Minibinder against a Tox-MPTase4 domain protein: what each mutation did at the interface

The target is a Tox-MPTase4 domain-containing protein from bacteria.

Target sequence: MAAKGTTDFIEGRLGGVLYDTTKLGRLEGYLGRRGVTLQVGDEFLPLGKAGGFDAVNGRLALKSNPTEYEVWHELNHYIQYRKLGPEAYSAQGRIAKEQYVFDALENSPKRWGALTPEQRTHAVDYIYAVGGIR

Starting design, a 75-residue minibinder: SRKERLDAKFDRIEERMEEVREGLGPADARLLEIFVVQFLYNRVEEEIAGDDDDSEEDLRRFRRAFRRFVERLER

Computed backbone of the complex, before any changes:
């Protein structure tokens, strides 16, 4: 499901800040209480994919040692799902799902500003690649 | 408790967002939905942040941006 999301640039992927491990543990608890299993590890994802959110099976997957960018991307899919509910979320095409995630990130000065230039370029390239807009 | 106070603040903001939703044109409805997604993300971040007060600053930034949006709609 990820476009060219596989990080191959630098430790921490595209030079980005790694997500805090204590916070990741709290995220696991948060999601678990809401029926979503957090899966952190390369074995949970197809080769070349940095993350995924499976609304049908209640799984949010991330590669080992995820960056903030990677976590924020997948968590925003979950947040949209929670906002819309299962039927409305599933009724969207991939473009609409990815568009909201991109819009949420670009319109957060804190998060957009915390990305490296390479990560921001990746986000823009990704939304265009799936057929969305900036 | 601190959690209860924060939840009450988030609930009040959410109520305001729902009030504003009524009668928006497509462009403004799109912008509101972006605010809603950001609000929900900030609420998640508060739940997982622990004793970090970063969430208070995030909420303040969100509220300023949302207020400006609402003020523009009311002009």
């Amino acid at each position: 499901m990820a476009a060219k999301g596989t990080t191959d640039f630098i430790e921490g992927r595209l030079g980005g800040v790694l997500y805090d491990t204590t916070k990741l543990g709290r995220l696991e608890g948060y999601l678990g209480r809401r029926g979503v299993t957090l899966q952190v590890g390369d074995e949970f994802l197809p080769l070349g994919k940095a993350g995924g959110f499976d609304a049908v099976n209640g799984r949010l997957a991330l590669k080992s040692n995820p960056t903030e960018y990677e976590v924020w991307h997948e968590l925003n899919h979950y947040i949209q799902y929670r906002k819309l509910g299962p039927e409305a979320y599933s009724a969207q095409g991939r473009i609409a799902k990815e568009q909201y995630v991109f819009d949420a990130l670009e319109n957060s000065p804190k998060r957009w500003g915390a990305l490296t230039p390479e990560q921001r370029t990746h986000a823009v390239d990704y939304i265009y690649a799936v057929g969305g807009i900036r | 408790s601190r959690k209860e106070r924060l939840d009450a603040k988030f609930d009040r903001i959410e109520e305001r967002m729902e009030e504003v939703r009524e009668g928006l044109g497509p462009a403004d409805a799109r912008l509101l939905e972006i605010f809603v997604v950001q609000f929900l993300y900030n609420r998640v971040e508060e739940e997982i942040a622990g004793d970090d007060d970063d969430s208070e600053e995030d909420l303040r930034r969100f509220r300023r941006a949302f207020r400006r949006f609402v003020e523009r709609l009311e002009r």

The structures are models, and whether each mutation strengthened, weakened or left binding unchanged was likewise computed, not measured, so real binding remains unknown.

Step 1. Two mutations were made in the binder's second helix: valine 44 to leucine and isoleucine 48 to methionine. Val44 had packed against the target's Tyr30 and Ile79. Ile48 had sat among the target's Lys23, Arg26, Leu27 and Tyr30, with its backbone hydrogen-bonded to Arg26. The modelled interaction got much weaker, so the starting design remained the current lead. The new complex could not be placed reliably, so its contacts are unknown. Both replacements are greasy too, which suggests that shape matters here as well as oiliness.

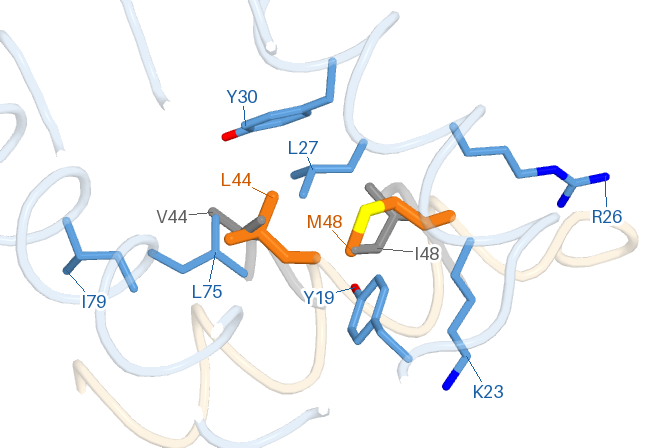
Valine 44 to leucine and isoleucine 48 to methionine, old side chains gray and new ones orange, near the target's Tyr30, Ile79, Arg26 and Leu27 in blue. In every panel, a dashed line is a polar contact in that particular model; a bond that most other predictions lack is treated as absent in the text.

Step 2. Isoleucine 34 to alanine, asparagine 42 to aspartate and arginine 61 to glutamine came together. In helix 2, Ile34 had packed on the target's Asp103 and Asn107, and Asn42 had hydrogen-bonded to its Arg111. Arg61, in helix 3, had only grazed Lys110. This was a poorer predicted binder, and the lead did not change. No dependable pose came out. Alanine offers much less surface than isoleucine, which may have contributed, but the three effects cannot be separated.

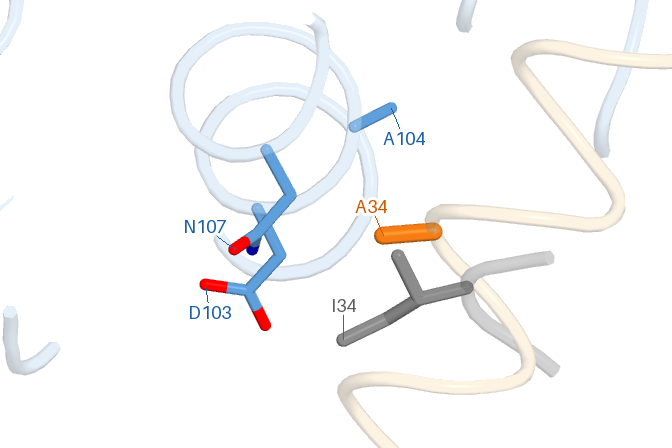
Isoleucine 34 to alanine, beside the target's Asp103, Ala104 and Asn107.

Step 3. Here the only mutation was glutamate 45 to aspartate, in helix 2, where Glu45 had formed a salt bridge with the target's Lys23. The variant ranked lower and was dropped. In the model, Asp45 paired with the target's Lys110 instead of Lys23. The charge was the same, so the shorter side chain probably placed it less favorably.

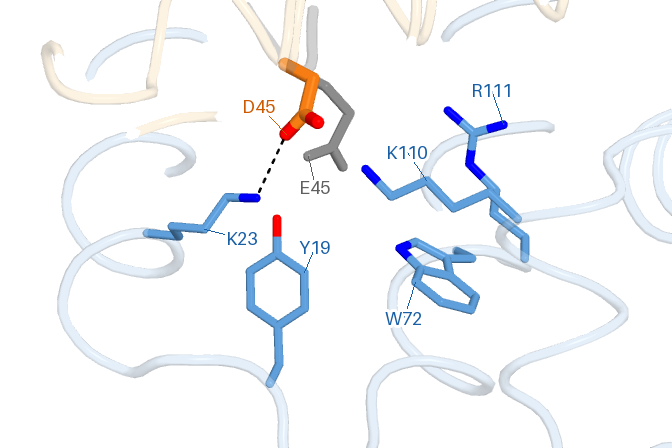
Glutamate 45 to aspartate, with the target's Lys23, Trp72, Lys110 and Arg111 nearby.

Step 4. Glutamate 33 to arginine was combined with isoleucine 48 to glutamate, both in helix 2. Glu33 had formed a salt bridge with the target's Lys83, while Ile48 held the Lys23, Arg26, Leu27 and Tyr30 contacts described in step 1. The predicted effect was strongly negative, and the lead stood. The new contacts could not be modelled with confidence. Arginine puts a positive charge where the target already has one, a likely part of the problem.

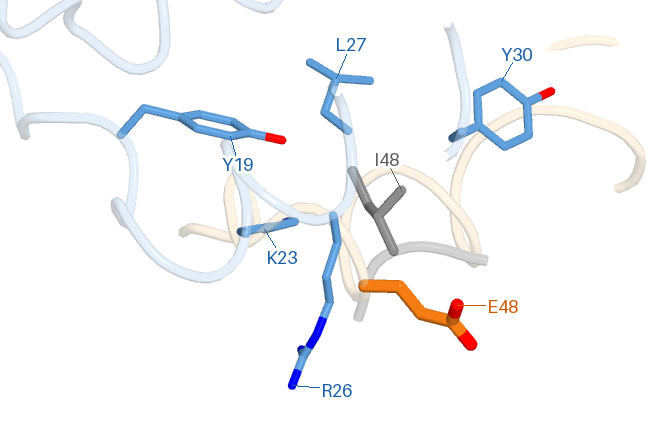
Isoleucine 48 to glutamate, laid onto the earlier design's pose, near the target's Lys23, Arg26, Leu27 and Tyr30.

Step 5. Next came valine 36 to arginine and glutamate 47 to proline, again in helix 2. Val36 had packed on the target's Lys83, and Glu47 on its Tyr30. The pair was predicted to bind far worse and was not kept. Its pose was too uncertain to read. Proline tends to disrupt a helix when placed inside one, which could have disturbed the whole binding face.

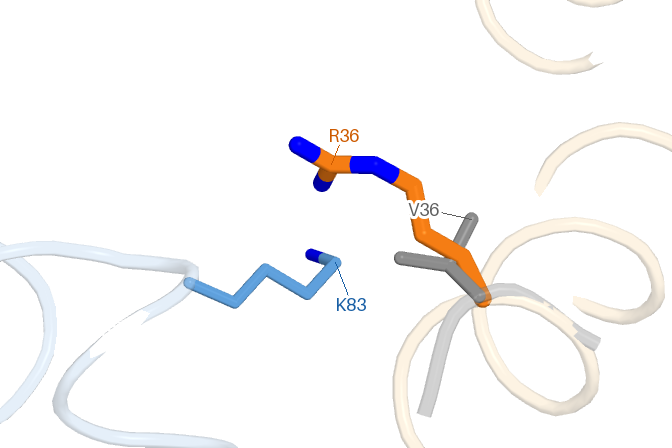
Valine 36 to arginine, laid onto the earlier design's pose, beside the target's Lys83.

Step 6. Glutamate 33 to leucine and asparagine 42 to glutamate were tried together. Glu33 supplied the salt bridge to the target's Lys83, and Asn42 the hydrogen bond to its Arg111. The modelled interaction became much weaker, leaving the lead in place. Again there was no reliable view of the new contacts. Leucine cannot pair with a lysine's charge, which may explain some of the loss; the share due to Glu42 is unknown.

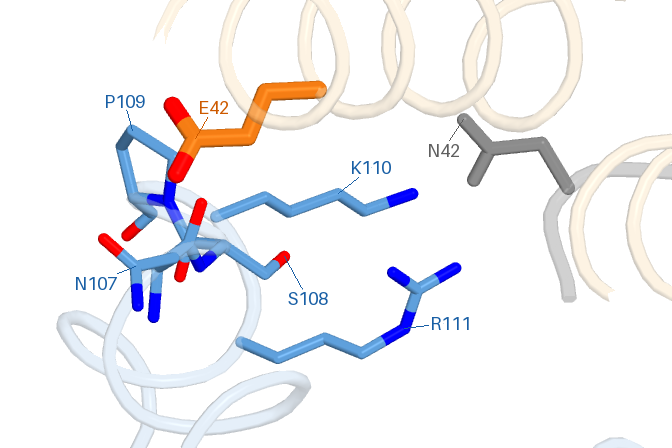
Asparagine 42 to glutamate, laid onto the earlier design's pose, near the target's Asn107, Lys110 and Arg111.

Step 7. Arginine 30 to methionine and leucine 40 to isoleucine followed. Arg30, near the start of helix 2, had packed on the target's Tyr100; Leu40, mid-helix, had packed on Ile79 and Lys83. The double mutant was a poorer predicted binder, and it was set aside. The model could not settle on a pose. Methionine gives up arginine's positive charge, but whether that or the reshaped residue 40 mattered more cannot be told.

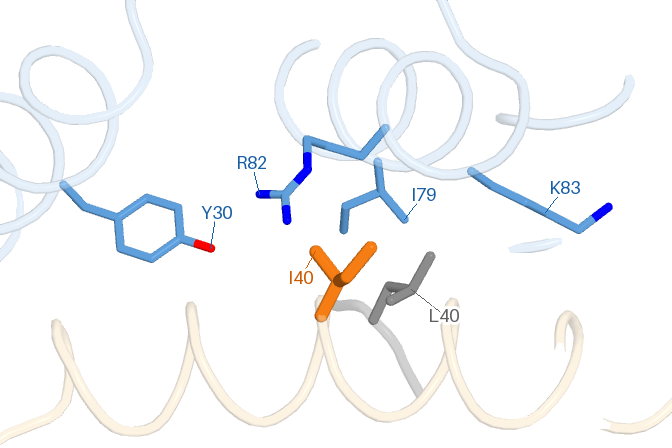
Leucine 40 to isoleucine, beside the target's Ile79 and Lys83.

Step 8. Glutamine 38 to asparagine was paired with valine 44 to isoleucine. Gln38, in helix 2, had packed on the target's Asn107 and hydrogen-bonded to its backbone, and Val44 had packed on Tyr30 and Ile79. This design ranked higher and became the current lead. Ile44 kept both of Val44's contacts, while Asn38 only lightly touched Ala104, Asn107, Ser108 and Arg111. The binder's Tyr41 lost its packing on Asn76. Isoleucine's extra bulk may fill the greasy spot better, though the gain belongs to the pair.

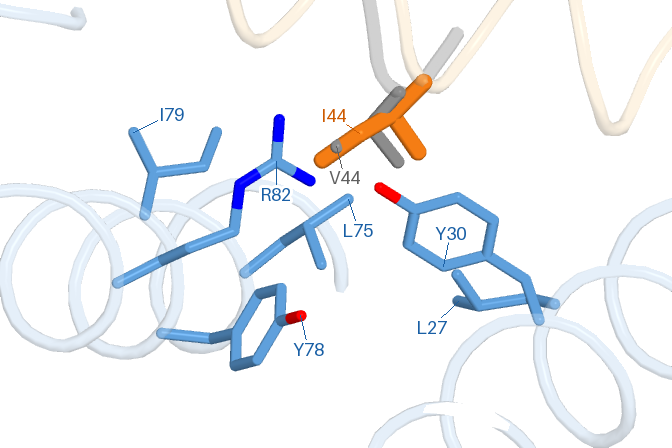
Valine 44 to isoleucine, among the target's Tyr30, Tyr78 and Ile79.

Step 9. Phenylalanine 35 to serine and valine 37 to alanine were added to that lead. Phe35, in helix 2, had no steady contact with the target; Val37 packed on the target's Ile79, Tyr100 and Ala104. The predicted effect was strongly negative, and the step 8 design stayed in front. The new pose was not trustworthy. Since Phe35 was not gripping the target, it may have been supporting the binder's own fold, a role small, polar serine would fill poorly.

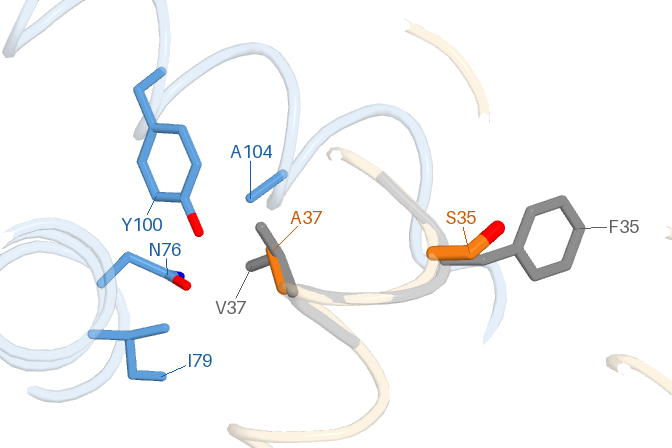
Valine 37 to alanine and phenylalanine 35 to serine, near the target's Ile79, Tyr100 and Ala104.

Step 10. Alanine 49 to serine was made alone, at the end of helix 2, where the backbone of Ala49 had hydrogen-bonded to the target's Arg26. Predicted binding was essentially unchanged, and the mutation was not carried forward. Ser49 lightly touched Lys23 and Arg26, and the hydrogen bond no longer appeared. Serine is nearly as small as alanine, which may be why so little changed.

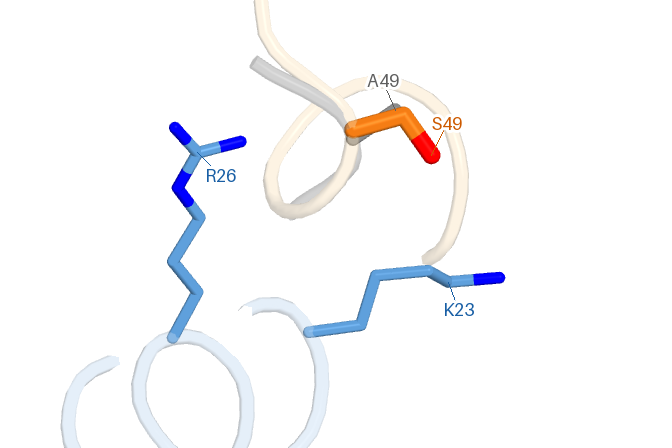
Alanine 49 to serine, beside the target's Lys23 and Arg26.

Step 11. Three helix 2 mutations were combined: valine 37 to alanine, tyrosine 41 to leucine and asparagine 42 to aspartate. Val37 had packed on the target's Ile79, Tyr100 and Ala104. Tyr41 had packed on Trp72, Leu75, Ile79 and Arg111, with a hydrogen bond to Trp72, and Asn42 had barely reached Arg111. The trio was predicted to bind better and became the current lead. Ala37 kept only Tyr100, and Leu41 kept all of Tyr41's packing but not the hydrogen bond. Asp42 formed salt bridges with Lys110 and Arg111, while the binder's Glu47 and Asp58 lost theirs. An acid facing two basic residues is a plausible source of the gain, but the trio was never split.

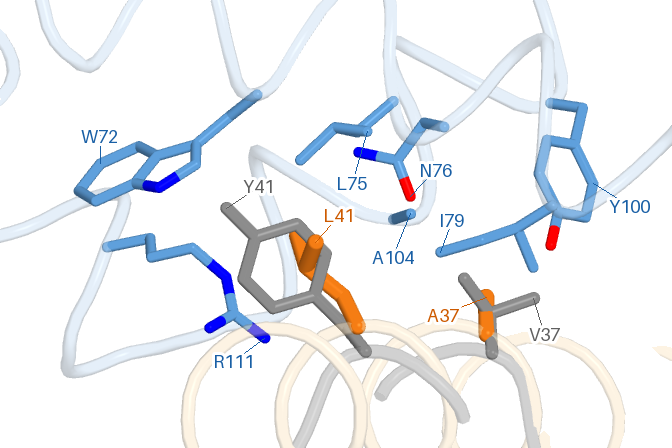
Tyrosine 41 to leucine and valine 37 to alanine, near the target's Trp72, Leu75, Ile79 and Tyr100.

Step 12. Leucine 41 to isoleucine and glutamate 45 to aspartate were tested on the new lead. Leu41 packed on the target's Trp72, Leu75, Ile79 and Arg111. Glu45 now packed on Tyr19, hydrogen-bonded to Tyr19 and Trp72, and paired with Lys23. The variant ranked lower, so the lead was retained. Ile41 kept the same contacts. Asp45 bridged Lys23 and Lys110 but lost its contacts with Tyr19 and Trp72, perhaps because it is shorter.

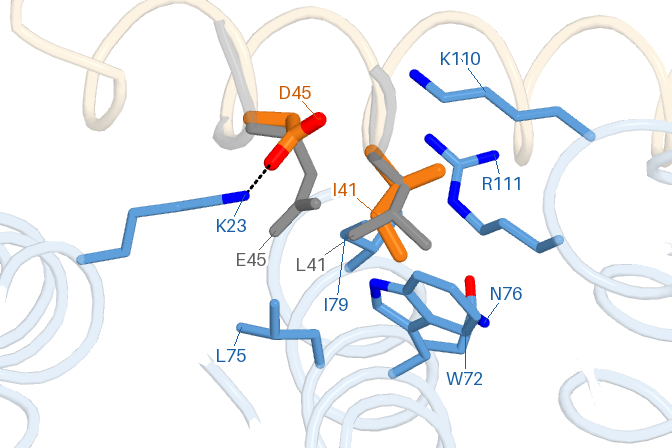
Leucine 41 to isoleucine and glutamate 45 to aspartate, among the target's Lys23, Trp72, Ile79 and Lys110.

Step 13. Leucine 40 to glutamine was a single mutation in helix 2, where Leu40 packed on the target's Ile79 and Lys83. The prediction showed no real difference, and the lead kept its leucine. Gln40 still packed on Ile79 but not on Lys83. Glutamine's carbon chain can still cover a greasy neighbor, which may explain the tolerance.

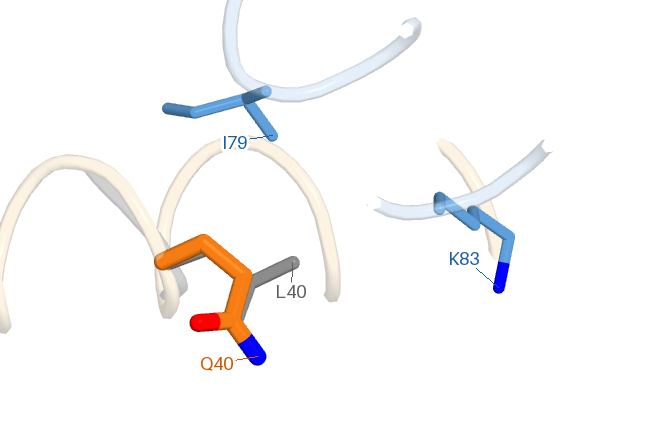
Leucine 40 to glutamine, beside the target's Ile79 and Lys83.

Step 14. Arginine 43 to leucine, also alone, changed a helix 2 residue with no steady contact with the target. It was a far better predicted binder and became the current lead. Leu43 did not touch the target either. Elsewhere, the binder's helix 1 gained contacts: Lys3 packed on the target's Arg33 and Arg34, and Asp7 formed a salt bridge with Arg34. Val36, Leu41 and Glu47 each lost a contact. The benefit must be indirect, and the contacts do not show how it arises.

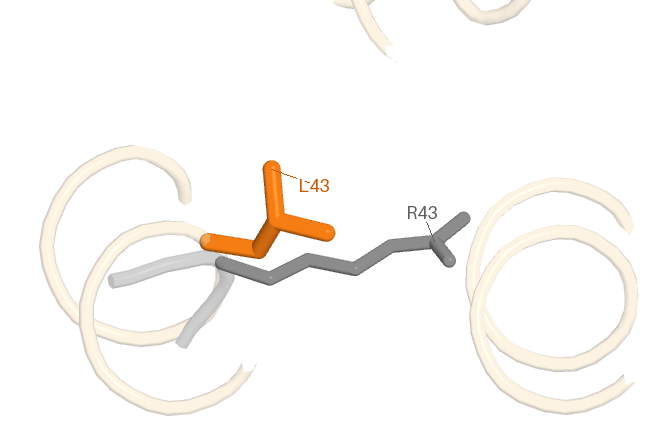
Arginine 43 to leucine, with no target residue close enough to be drawn.

Step 15. Leucine 40 to phenylalanine, glutamate 45 to tryptophan and isoleucine 48 to leucine were combined. Leu40 now only brushed the target's Ile79. Glu45 engaged Tyr19, Trp72 and Lys23, and Ile48 packed on Tyr19, Lys23, Arg26 and Leu27. The modelled interaction got much weaker, and the lead held. Trp45 packed on Tyr19 and Trp72 but had no charge to offer Lys23, a likely cost. Leu48 kept the backbone hydrogen bond to Arg26 but lost Tyr19 and Lys23, and several helix 1 contacts with Arg82 and Lys83 vanished.

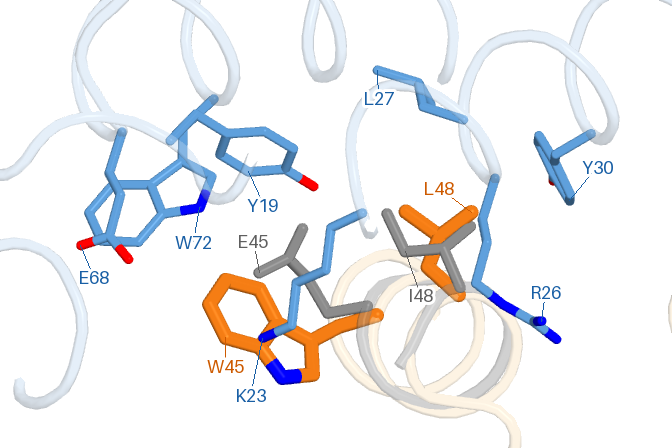
Glutamate 45 to tryptophan and isoleucine 48 to leucine, near the target's Tyr19, Lys23, Arg26 and Trp72.

Step 16. Glutamate 18 to glycine, in helix 1, joined glutamate 33 to lysine and isoleucine 48 to valine. Glu18 had grazed the target's Lys83, Glu33 had packed on Lys83 and Tyr100 and paired with Lys83, and Ile48 had its usual contacts. The trio was predicted to bind far worse and was rejected. Lys33 barely touched Lys83, probably because like charges repel. Val48 lost only the packing on Tyr19.

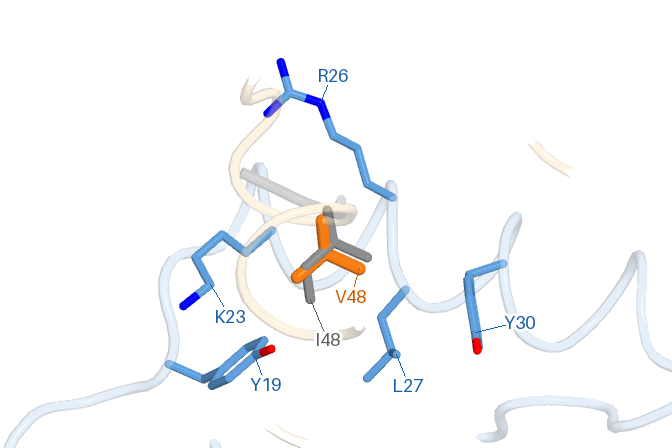
Isoleucine 48 to valine, among the target's Tyr19, Lys23, Arg26 and Leu27.

Step 17. Glutamate 14 to aspartate, alanine 37 to aspartate and asparagine 38 to leucine were made together. Glu14, in helix 1, paired with the target's Arg82 and packed on Lys83. Ala37 packed on Tyr100, and Asn38 hydrogen-bonded to Arg111 and to the backbones of Ala104 and Asn107. The design ranked far lower, with no change of lead. Its pose was not reliable. Leucine's side chain cannot make asparagine's hydrogen bonds, one probable contributor among three.

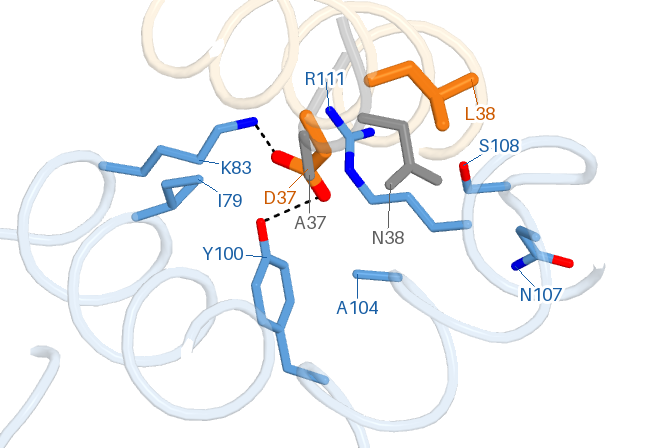
Asparagine 38 to leucine and alanine 37 to aspartate, near the target's Tyr100, Ala104, Asn107 and Arg111.

Step 18. Isoleucine 44 to glutamate was tested alone, at the helix 2 position packed on the target's Tyr30, Tyr78 and Ile79. The predicted effect was strongly negative, and Ile44 stayed. Glu44 still packed on all three and even hydrogen-bonded to Tyr30, while salt bridges from the binder's Glu14 and Glu33 were lost. Placing a charge in a largely greasy spot is the likely penalty.

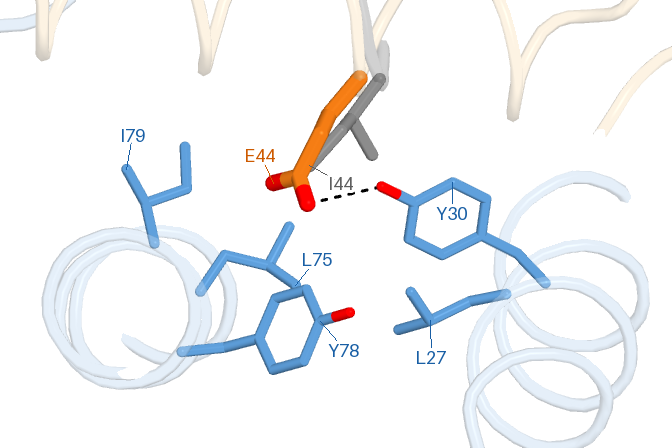
Isoleucine 44 to glutamate, beside the target's Tyr30, Tyr78 and Ile79.

Step 19. Lysine 3 to tyrosine and aspartate 7 to tyrosine, in helix 1, came with isoleucine 48 to serine. Lys3 packed on the target's Arg33 and Arg34; Asp7 paired with Arg34, its backbone hydrogen-bonding to Arg82; Ile48 filled its usual site. This was a much poorer predicted binder, and the lead was unchanged. Tyr3 and Tyr7 still packed on the arginines, but Ser48 only skimmed Arg26, Leu27 and Tyr30. Serine is probably too small and polar there, though the tyrosines may share the blame.

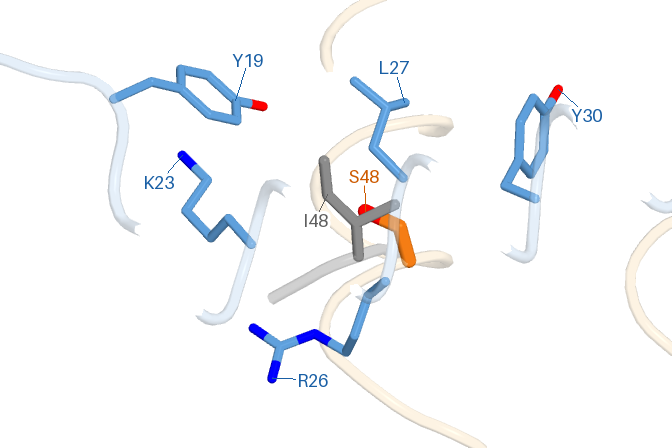
Isoleucine 48 to serine, near the target's Tyr19, Lys23, Arg26 and Leu27.

The best design overall was therefore the one from step 14, predicted to bind far better than the start. It carries alanine 37, asparagine 38, leucine 41, aspartate 42, leucine 43 and isoleucine 44.

Final design: SRKERLDAKFDRIEERMEEVREGLGPADARLLEIFVANFLLDLIEEEIAGDDDDSEEDLRRFRRAFRRFVERLER

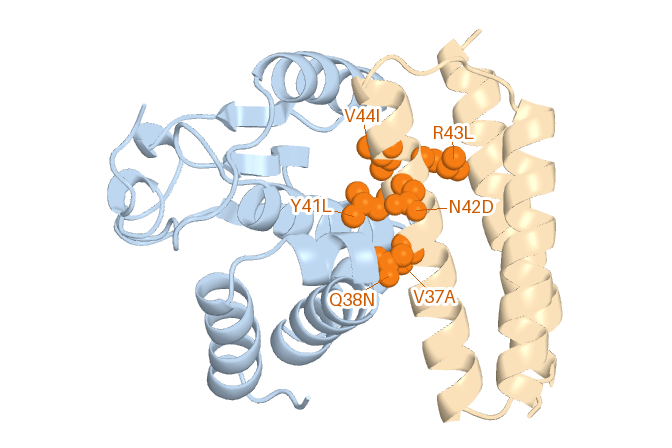
The whole final complex, target pale blue and binder pale orange, with the side chains that differ from the start shown as orange spheres.

What does this target want from a binder? The predictions favor a helix with a greasy stripe and acids around it. Position 44 needs a greasy, branched side chain against Tyr30, Tyr78 and Ile79; glutamate alone was heavily penalized there. Isoleucine is also favored at 48, against Tyr19, Lys23, Arg26 and Leu27: all five replacements lost, though always alongside other mutations. Leucine at 41 and alanine at 37 arrived in a winning trio, so their separate value is unproven.

The target's many lysines and arginines favor acids opposite them. Glutamate suits 45, facing Lys23, and the shorter aspartate did worse there on its own. Glutamate also looks right at 33, facing Lys83, where arginine, leucine and lysine all appeared in losing combinations. Aspartate at 42 can pair with Lys110 and Arg111, but it featured in both a losing and a winning set. In helix 1, Asp7, Asp11 and Glu14 face Arg34 and Arg82. Asparagine at 38 offers hydrogen bonds that leucine cannot.

The predictions advise against charges in the greasy stripe, positive charges near Lys83 and proline within the helix. Positions 40 and 49 tolerated glutamine and serine, respectively. Leucine at 43 is a reminder that a residue touching nothing on the target can still matter greatly.